# Interface mutations in a nanobody against a TNase-like protein

The starting design was a nanobody (VHH) that laid its framework and CDR loops against a helix and neighbouring strands of a TNase-like domain-containing protein from Euryarchaeota. All structures and mutation effects were computed, not measured.

Target: MAKKSCRRTVTHVMDGDTFEVARRIGKFNIIRLANVNAPSKNTKAGMKAMQVLRGMIGGKVVTIRPVGTSYNRIVAEVFADRKSVNKRMRERGYR

Starting nanobody: QVQLQESGGGLVQAGGSLRLSCAASGSISRIIEMGWYRQAPGKEREFVATIFSNGDTLYADSVKGRFTISRDNAKNTVYLQMNSLKPEDTAVYYCAVVARLAGSILRTYYYWGQGTQVTVSS

Backbone model:
């Protein structure tokens, strides 16, 4: 069975592939976008990627479908307005 | 705890200019960054520009050279000067603020304005 989806409010976009939600999913409240690779936030390109993700999801309720964990983060497929956030970030070059 | 009020939107001919303002009020201990996003009908909300507490700025490529972001720290107000406006700049413009609240030691919060309409006619 696929892991259960849930809905959470985005409280902080940390960089172009990682964000925080208001309430934990299991042990963690930090979400890593599966199959999305943004540059380091310490670069101008990484800061732009962070702003792009914030535009898509900042302050919104998103649907999170966990696919695994990595360190203290849930790796997930994430949906906003019924559209994949992961796909939209990859389409912008963050592969 | 934080209220954002955008102003300065309106109808303008292509090639014209507008200046948007966004004032932040409430129980704020520190503003980390203030910025602008926009959403056109049928499109996702996209980044326009932001200014950080150290004065650094960042612009979307589509507005670079035409828009200028600035802030008045005494008034907790961010401005977006929009020059050489094009019909494709037509959108609702949202102010966004990242702030630490008074009484909150380490946590920052995002606040979003209700938006102001900018319409650029050809």
């Amino acid at each position: 069975m696929a892991k259960k989806s849930c809905r959470r409010t985005v409280t902080h976009v940390m960089d172009g592939d990682t964000f925080e939600v208001a309430r934990r999913i299991g042990k963690f409240n930090i979400i890593r976008l599966a199959n999305v690779n943004a540059p380091s936030k310490n670069t101008k390109a990484g800061m732009k990627a962070m702003q792009v993700l914030r535009g898509m999801i900042g302050g919104k309720v998103v649907t999170i479908r966990p696919v695994g964990t990595s360190y203290n983060r849930i790796v997930a497929e994430v949906f906003a307005d019924r559209k994949s956030v992961n796909k939209r970030m990859r389409e912008r070059g963050y592969r | 705890q934080v209220q954002l009020q955008e102003s300065g939107g309106g109808l303008v001919q292509a090639g014209g200019s507008l200046r948007l303002s966004c004032a932040a009020s409430g129980s704020i201990s520190r503003i980390i960054e203030m910025g602008w996003y926009r959403q056109a009908p049928g499109k996702e909300r996209e980044f326009v520009a932001t200014i950080f507490s150290n004065g650094d700025t960042l612009y979307a490529d589509s507005v670079k050279g035409r828009f200028t972001i600035s802030r008045d720290n005494a008034k907790n107000t961010v401005y977006l000067q929009m020059n050489s406006l094009k019909p494709e700049d037509t959108a609702v413009y949202y102010c966004a603020v990242v702030a630490r609240l008074a009484g909150s030691i380490l946590r920052t919060y995002y606040y979003w304005g209700q938006g102001t309409q900018v319409t650029v006619s050809s």

With each chain numbered sequentially, the nanobody's Glu33, Tyr37 and Phe47 gathered around target Gln51, while Phe52 and Leu58 covered target Met47. In CDR3, Arg107 paired with target Glu20, and Tyr110 met target His12, Val13 and Arg54.

## E33Q/F52M/L58M

By the model, E33Q/F52M/L58M was far less likely to bind than the start. It neutralised CDR1 Glu33, the salt-bridge partner of target Arg54, and put flexible methionines in CDR2 beside target Met47. No reliable placement emerged to show which change mattered.

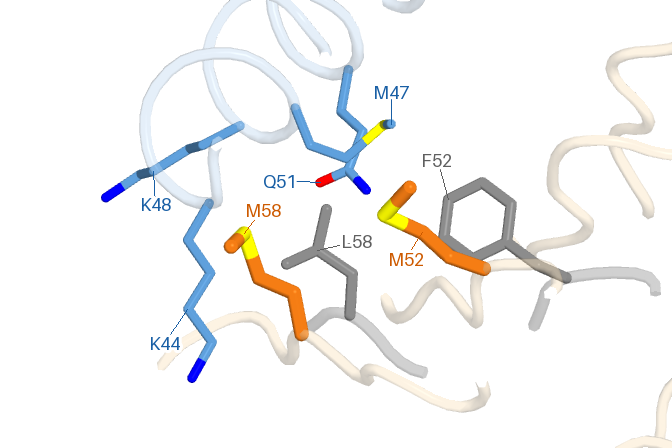
L58M and F52M near target Lys44, Met47, Lys48 and Gln51, with old side chains gray, new ones orange and target residues blue. Throughout, dashed lines are the polar contacts of just the one model drawn; the text goes by what most predictions agree on, which may be fewer bonds.

## T50K/L58F/V98D

T50K/L58F/V98D also made binding much less likely in the prediction, which settled on no clear arrangement. Thr50 and Val98 had only grazed target Gln51 and Arg54, respectively. Charges there, or a bulkier ring replacing Leu58, may have been hard to accommodate.

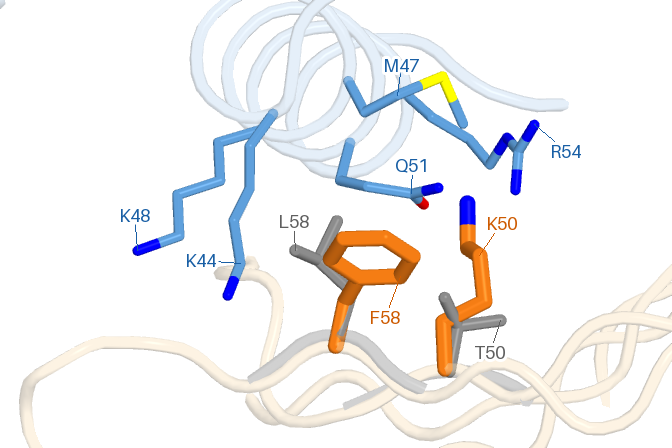
L58F and T50K, laid onto the earlier pose, near target Lys44, Met47, Lys48, Gln51 and Arg54.

## F52E/R107Y

The model rated F52E/R107Y far less likely to bind and could not place it reliably. An acid replaced the ring against hydrophobic target Met47, and the positive charge facing target Glu20 disappeared. Either could have been costly.

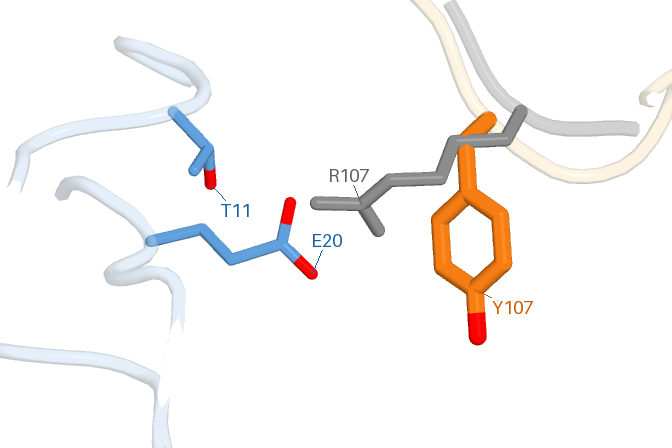
R107Y, laid onto the earlier pose, near target Thr11 and Glu20.

## Y110L

Y110L was predicted to be far more likely to bind and became the running best. The CDR3 tyrosine had hydrogen-bonded to target His12, Arg54 and the Val13 backbone, whereas leucine simply rested against target Arg54 and Gly58. These contacts alone did not explain the gain, though the large ring may have fitted awkwardly.

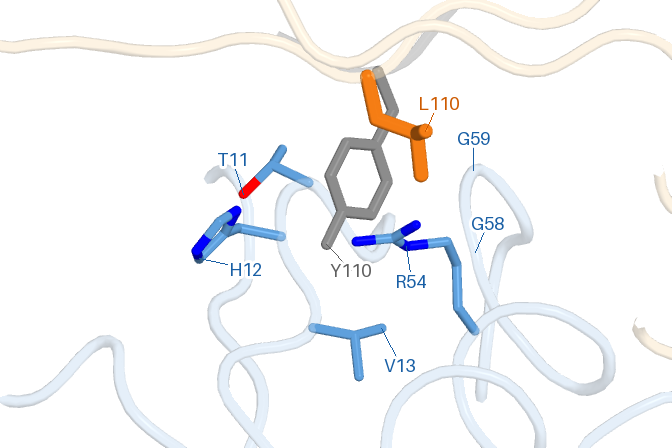
Y110L among target Thr11, His12, Val13, Arg54 and Gly58.

## E33Y/L58K/V98T

Added to Y110L, E33Y/L58K/V98T left the nanobody much less likely to bind, by the model, and its position uncertain. Besides changing Val98, it removed the acid facing target Arg54 and introduced a lysine that target Lys44 and Lys48 might repel.

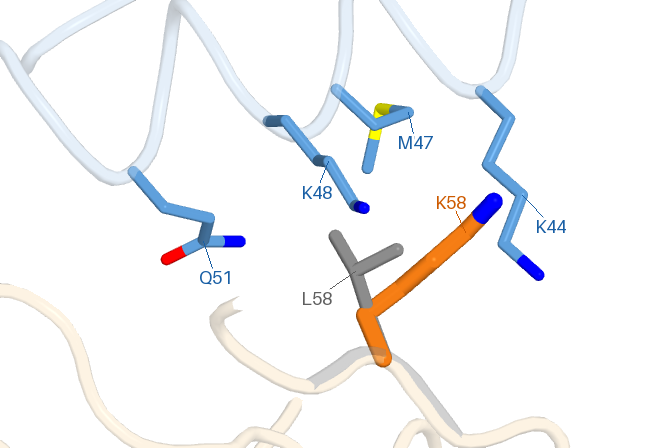
L58K, laid onto the earlier pose, near target Lys44, Met47, Lys48 and Gln51.

## E33P/L58I

With E33P/L58I, binding was computed to be far less likely, and no dependable complex emerged. Proline could not reproduce the bonds from Glu33 to target Gln51 and Arg54 and may have distorted CDR1. Isoleucine also reshaped the side chain facing target Met47.

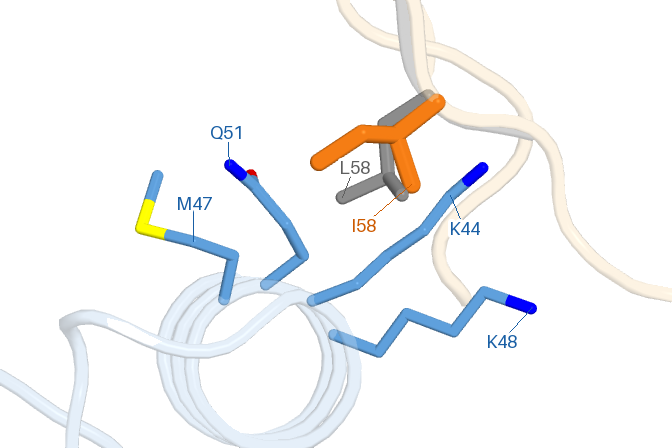
L58I, laid onto the earlier pose, near target Lys44, Met47, Lys48 and Gln51.

## E33D/L110T

The E33D/L110T mutant was more likely to bind, by the model, and became the running best. Asp33 kept the salt bridge to target Arg54 but lost the hydrogen bond to Gln51. Thr110 exchanged leucine's packing for a hydrogen bond to target His12 and a backbone-to-backbone bond with Thr11.

Nearby, Val98 and Thr108 gained contact with target His12, and Tyr109 with target Thr11. Framework Glu44 lost its contact with target Met56, and Trp112 its hydrogen bond to target Gly58. Closer pairing of CDR3 with the target strand plausibly outweighed these losses.

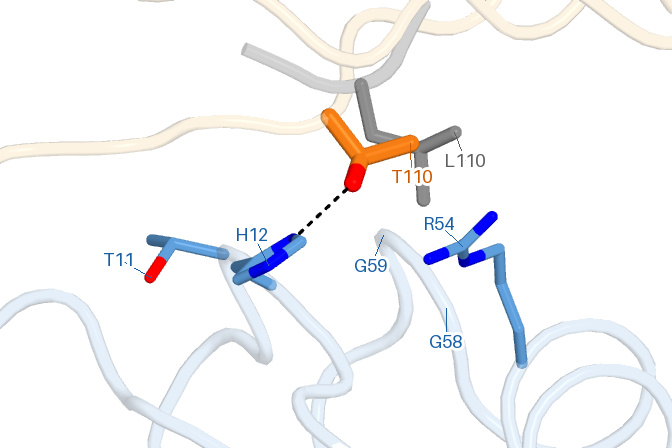
L110T among target Thr11, His12, Arg54 and Gly58.

## D33E/F52Y

D33E/F52Y came out of the model far less likely to bind than the running best. Glu33 still paired with target Arg54 and now bonded to His12. Tyr52 stayed against target Met47, reached Met50 and hydrogen-bonded to Arg54. However, Thr108 and Thr110 lost their contacts with target His12, suggesting that the new interactions came at the expense of CDR3.

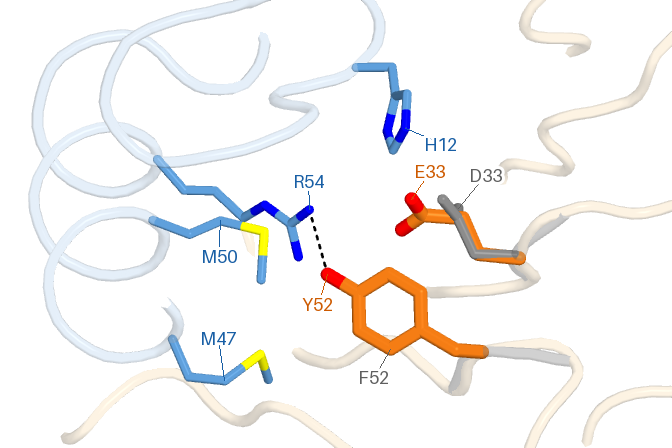
D33E and F52Y, with the old binder laid onto the new pose, near target His12, Met47, Met50 and Arg54.

## L58S/T108S/T110I

For L58S/T108S/T110I, the model found binding much less likely. Ser58 gave up leucine's contact with target Met47, and Ser108 only brushed target Thr11 and His12. Ile110 kept the backbone bond to target Thr11 but traded the His12 hydrogen bond for packing against Arg54. Val98 also left target His12, while Trp112 left target Arg54 and regained its Gly58 bond. Reduced coverage of target His12 and Met47 was a plausible cause.

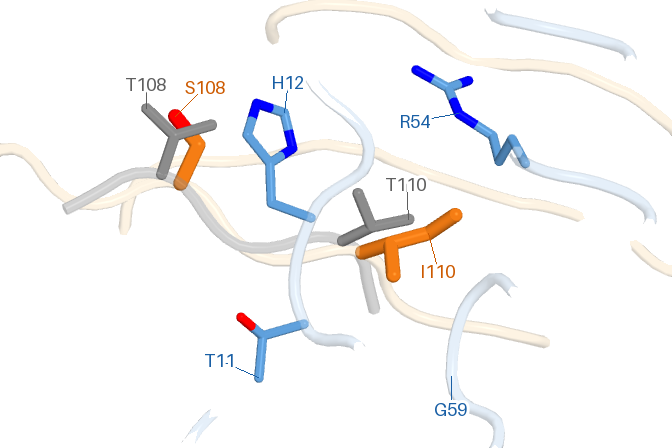
T110I and T108S near target Thr11, His12, Arg54 and Gly59.

## D33N/V98H

D33N/V98H was far less likely to bind in the prediction, which gave no trustworthy placement. Asparagine preserved the size of Asp33 without its charge toward target Arg54, and histidine may have crowded target His12 where Val98 had fitted.

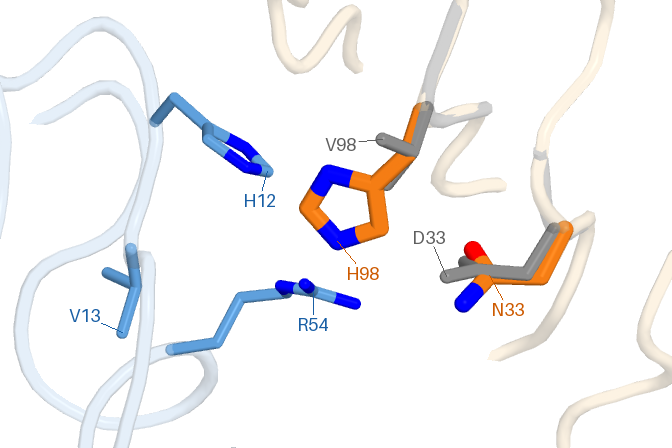
V98H and D33N, laid onto the earlier pose, near target His12, Val13 and Arg54.

## D33S/F52I

Binding was again much less likely with D33S/F52I, by the model, and the arrangement was unresolved. The mutant lacked both the acid paired with target Arg54 and the flat ring against target Met47, so their effects could not be separated.

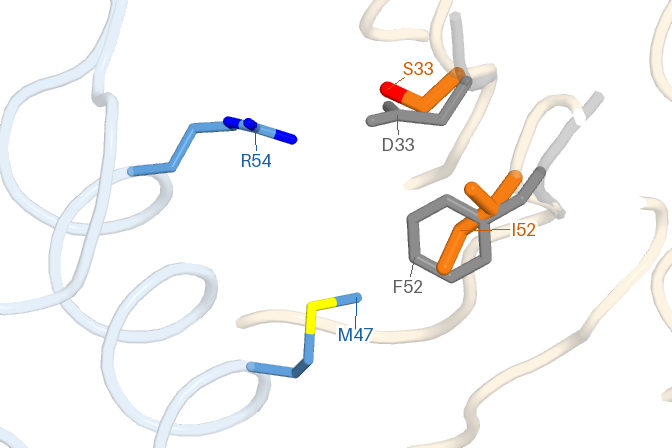
F52I and D33S, laid onto the earlier pose, near target Met47 and Arg54.

## D33K

D33K alone made the nanobody far less likely to bind, according to the model. No reliable complex was available, but replacing the salt-bridge partner of target Arg54 with a longer, positive side chain probably turned attraction into repulsion.

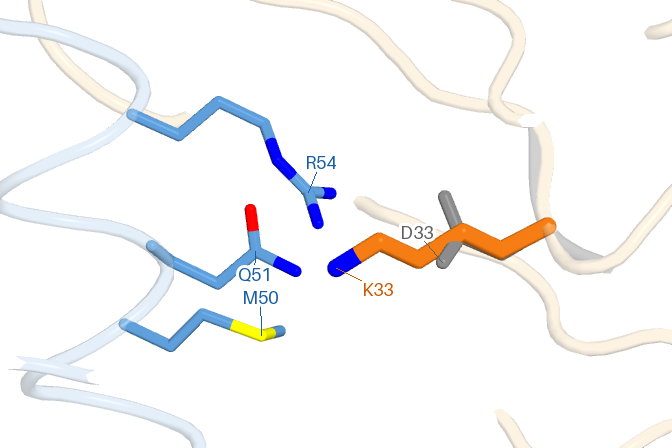
D33K, laid onto the earlier pose, near target Met50, Gln51 and Arg54.

## F52Y/D56S/T110D

The model judged F52Y/D56S/T110D more likely to bind, and all three mutations were carried forward. Asp110 kept threonine's bonds to target Thr11 and His12, adding a salt bridge to Arg54 and a hydrogen bond to the Val13 backbone. Tyr52 still covered target Met47 and now hydrogen-bonded to Gln51. Nanobody position 56 made no steady contact before or after.

Val98 lost contact with target His12, and Asp33 now only skirted target Gln51 and Arg54. Asp110 thus appeared to take over the charge pairing, although no mutant isolated its contribution. F52Y had earlier accompanied a large loss, so its own value remained unclear.

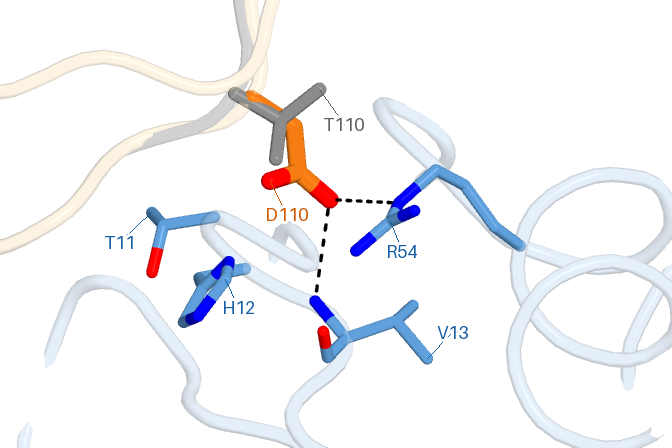
T110D among target Thr11, His12, Val13 and Arg54.

## D33A/Y52V/Y109D

Against the new running best, D33A/Y52V/Y109D was computed to be far less likely to bind and could not be placed with confidence. Valine lacked the ring and hydroxyl that had engaged target Met47 and Gln51. Asp33 and Tyr109 had made only marginal contacts, but may have helped shape their loops.

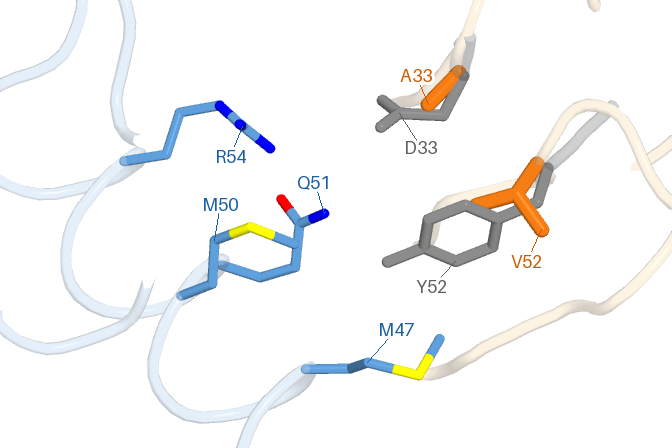
Y52V and D33A, laid onto the earlier pose, near target Met47, Met50, Gln51 and Arg54.

## D33G/L58I/T108Q

D33G/L58I/T108Q was much less likely to bind, by the model, with no settled orientation. Leu58 had lain along target Lys44, Met47 and Lys48, and Thr108 against target His12. Altered shapes there, or a more flexible CDR1, could have disturbed the fit.

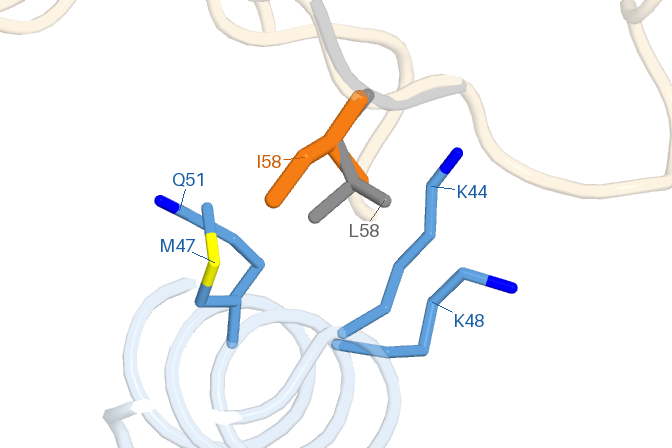
L58I, laid onto the earlier pose, near target Lys44, Met47, Lys48 and Gln51.

## D33S/L58M/D110H

The prediction for D33S/L58M/D110H was a far lower likelihood of binding and an uncertain complex. Alongside the change at Leu58, both acids near target Arg54 were removed, probably leaving that arginine without a countercharge.

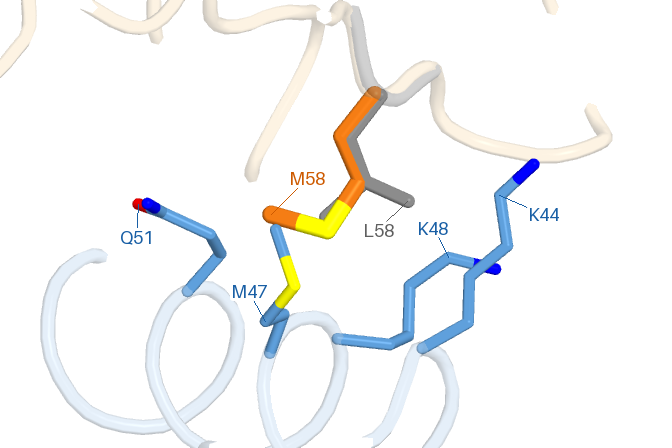
L58M, laid onto the earlier pose, near target Lys44, Met47, Lys48 and Gln51.

## R107V

On its own, R107V made binding far less likely in the model, which found no convincing placement. Short, neutral valine could not replace the salt bridge to target Glu20, suggesting that this pair helped anchor CDR3.

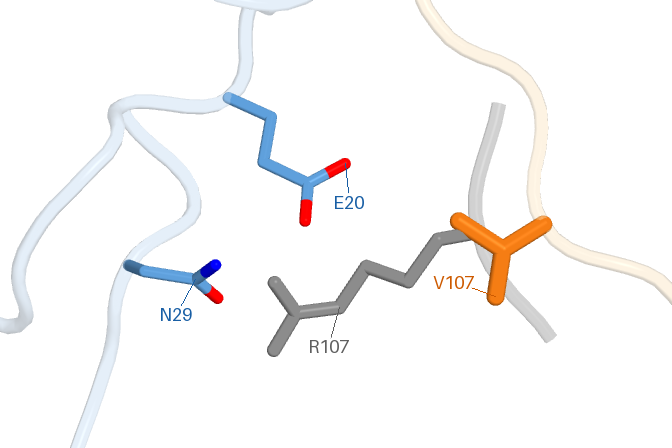
R107V, laid onto the earlier pose, near target Glu20 and Asn29.

## E33D/F52Y/D56S/Y110D

The best design overall differed from the start by E33D/F52Y/D56S/Y110D. By the model, it was far more likely to bind, and its interface was confidently predicted.

Final nanobody: QVQLQESGGGLVQAGGSLRLSCAASGSISRIIDMGWYRQAPGKEREFVATIYSNGSTLYADSVKGRFTISRDNAKNTVYLQMNSLKPEDTAVYYCAVVARLAGSILRTYDYWGQGTQVTVSS

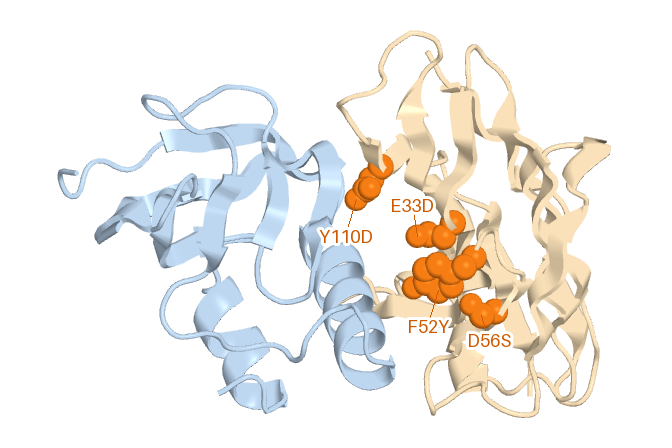
The final complex, with the target pale blue, the nanobody pale orange and side chains that differ from the start as orange spheres.

The predictions favored charge pairing at two sites: Arg107 opposite target Glu20, and short acids at nanobody positions 33 and 110 near target Arg54. In the best designs, a small polar residue at 110 also bonded to the target strand around His12, supported by Thr108. Over target Met47, they kept an aromatic ring at nanobody position 52 and leucine at 58. Framework Tyr37, Arg45, Phe47 and Trp112 lined the helix and its end, while Glu44 and Asp61 paired with target Arg88 and Lys48, respectively; none of these was varied.

The clearest changes to avoid, each tested alone, were lysine at nanobody position 33, valine at 107 and tyrosine rather than leucine at 110. Every other mutant that removed the acid at 33, the ring at 52 or Leu58 was also predicted to be far less likely to bind, although those mutations always came in combination.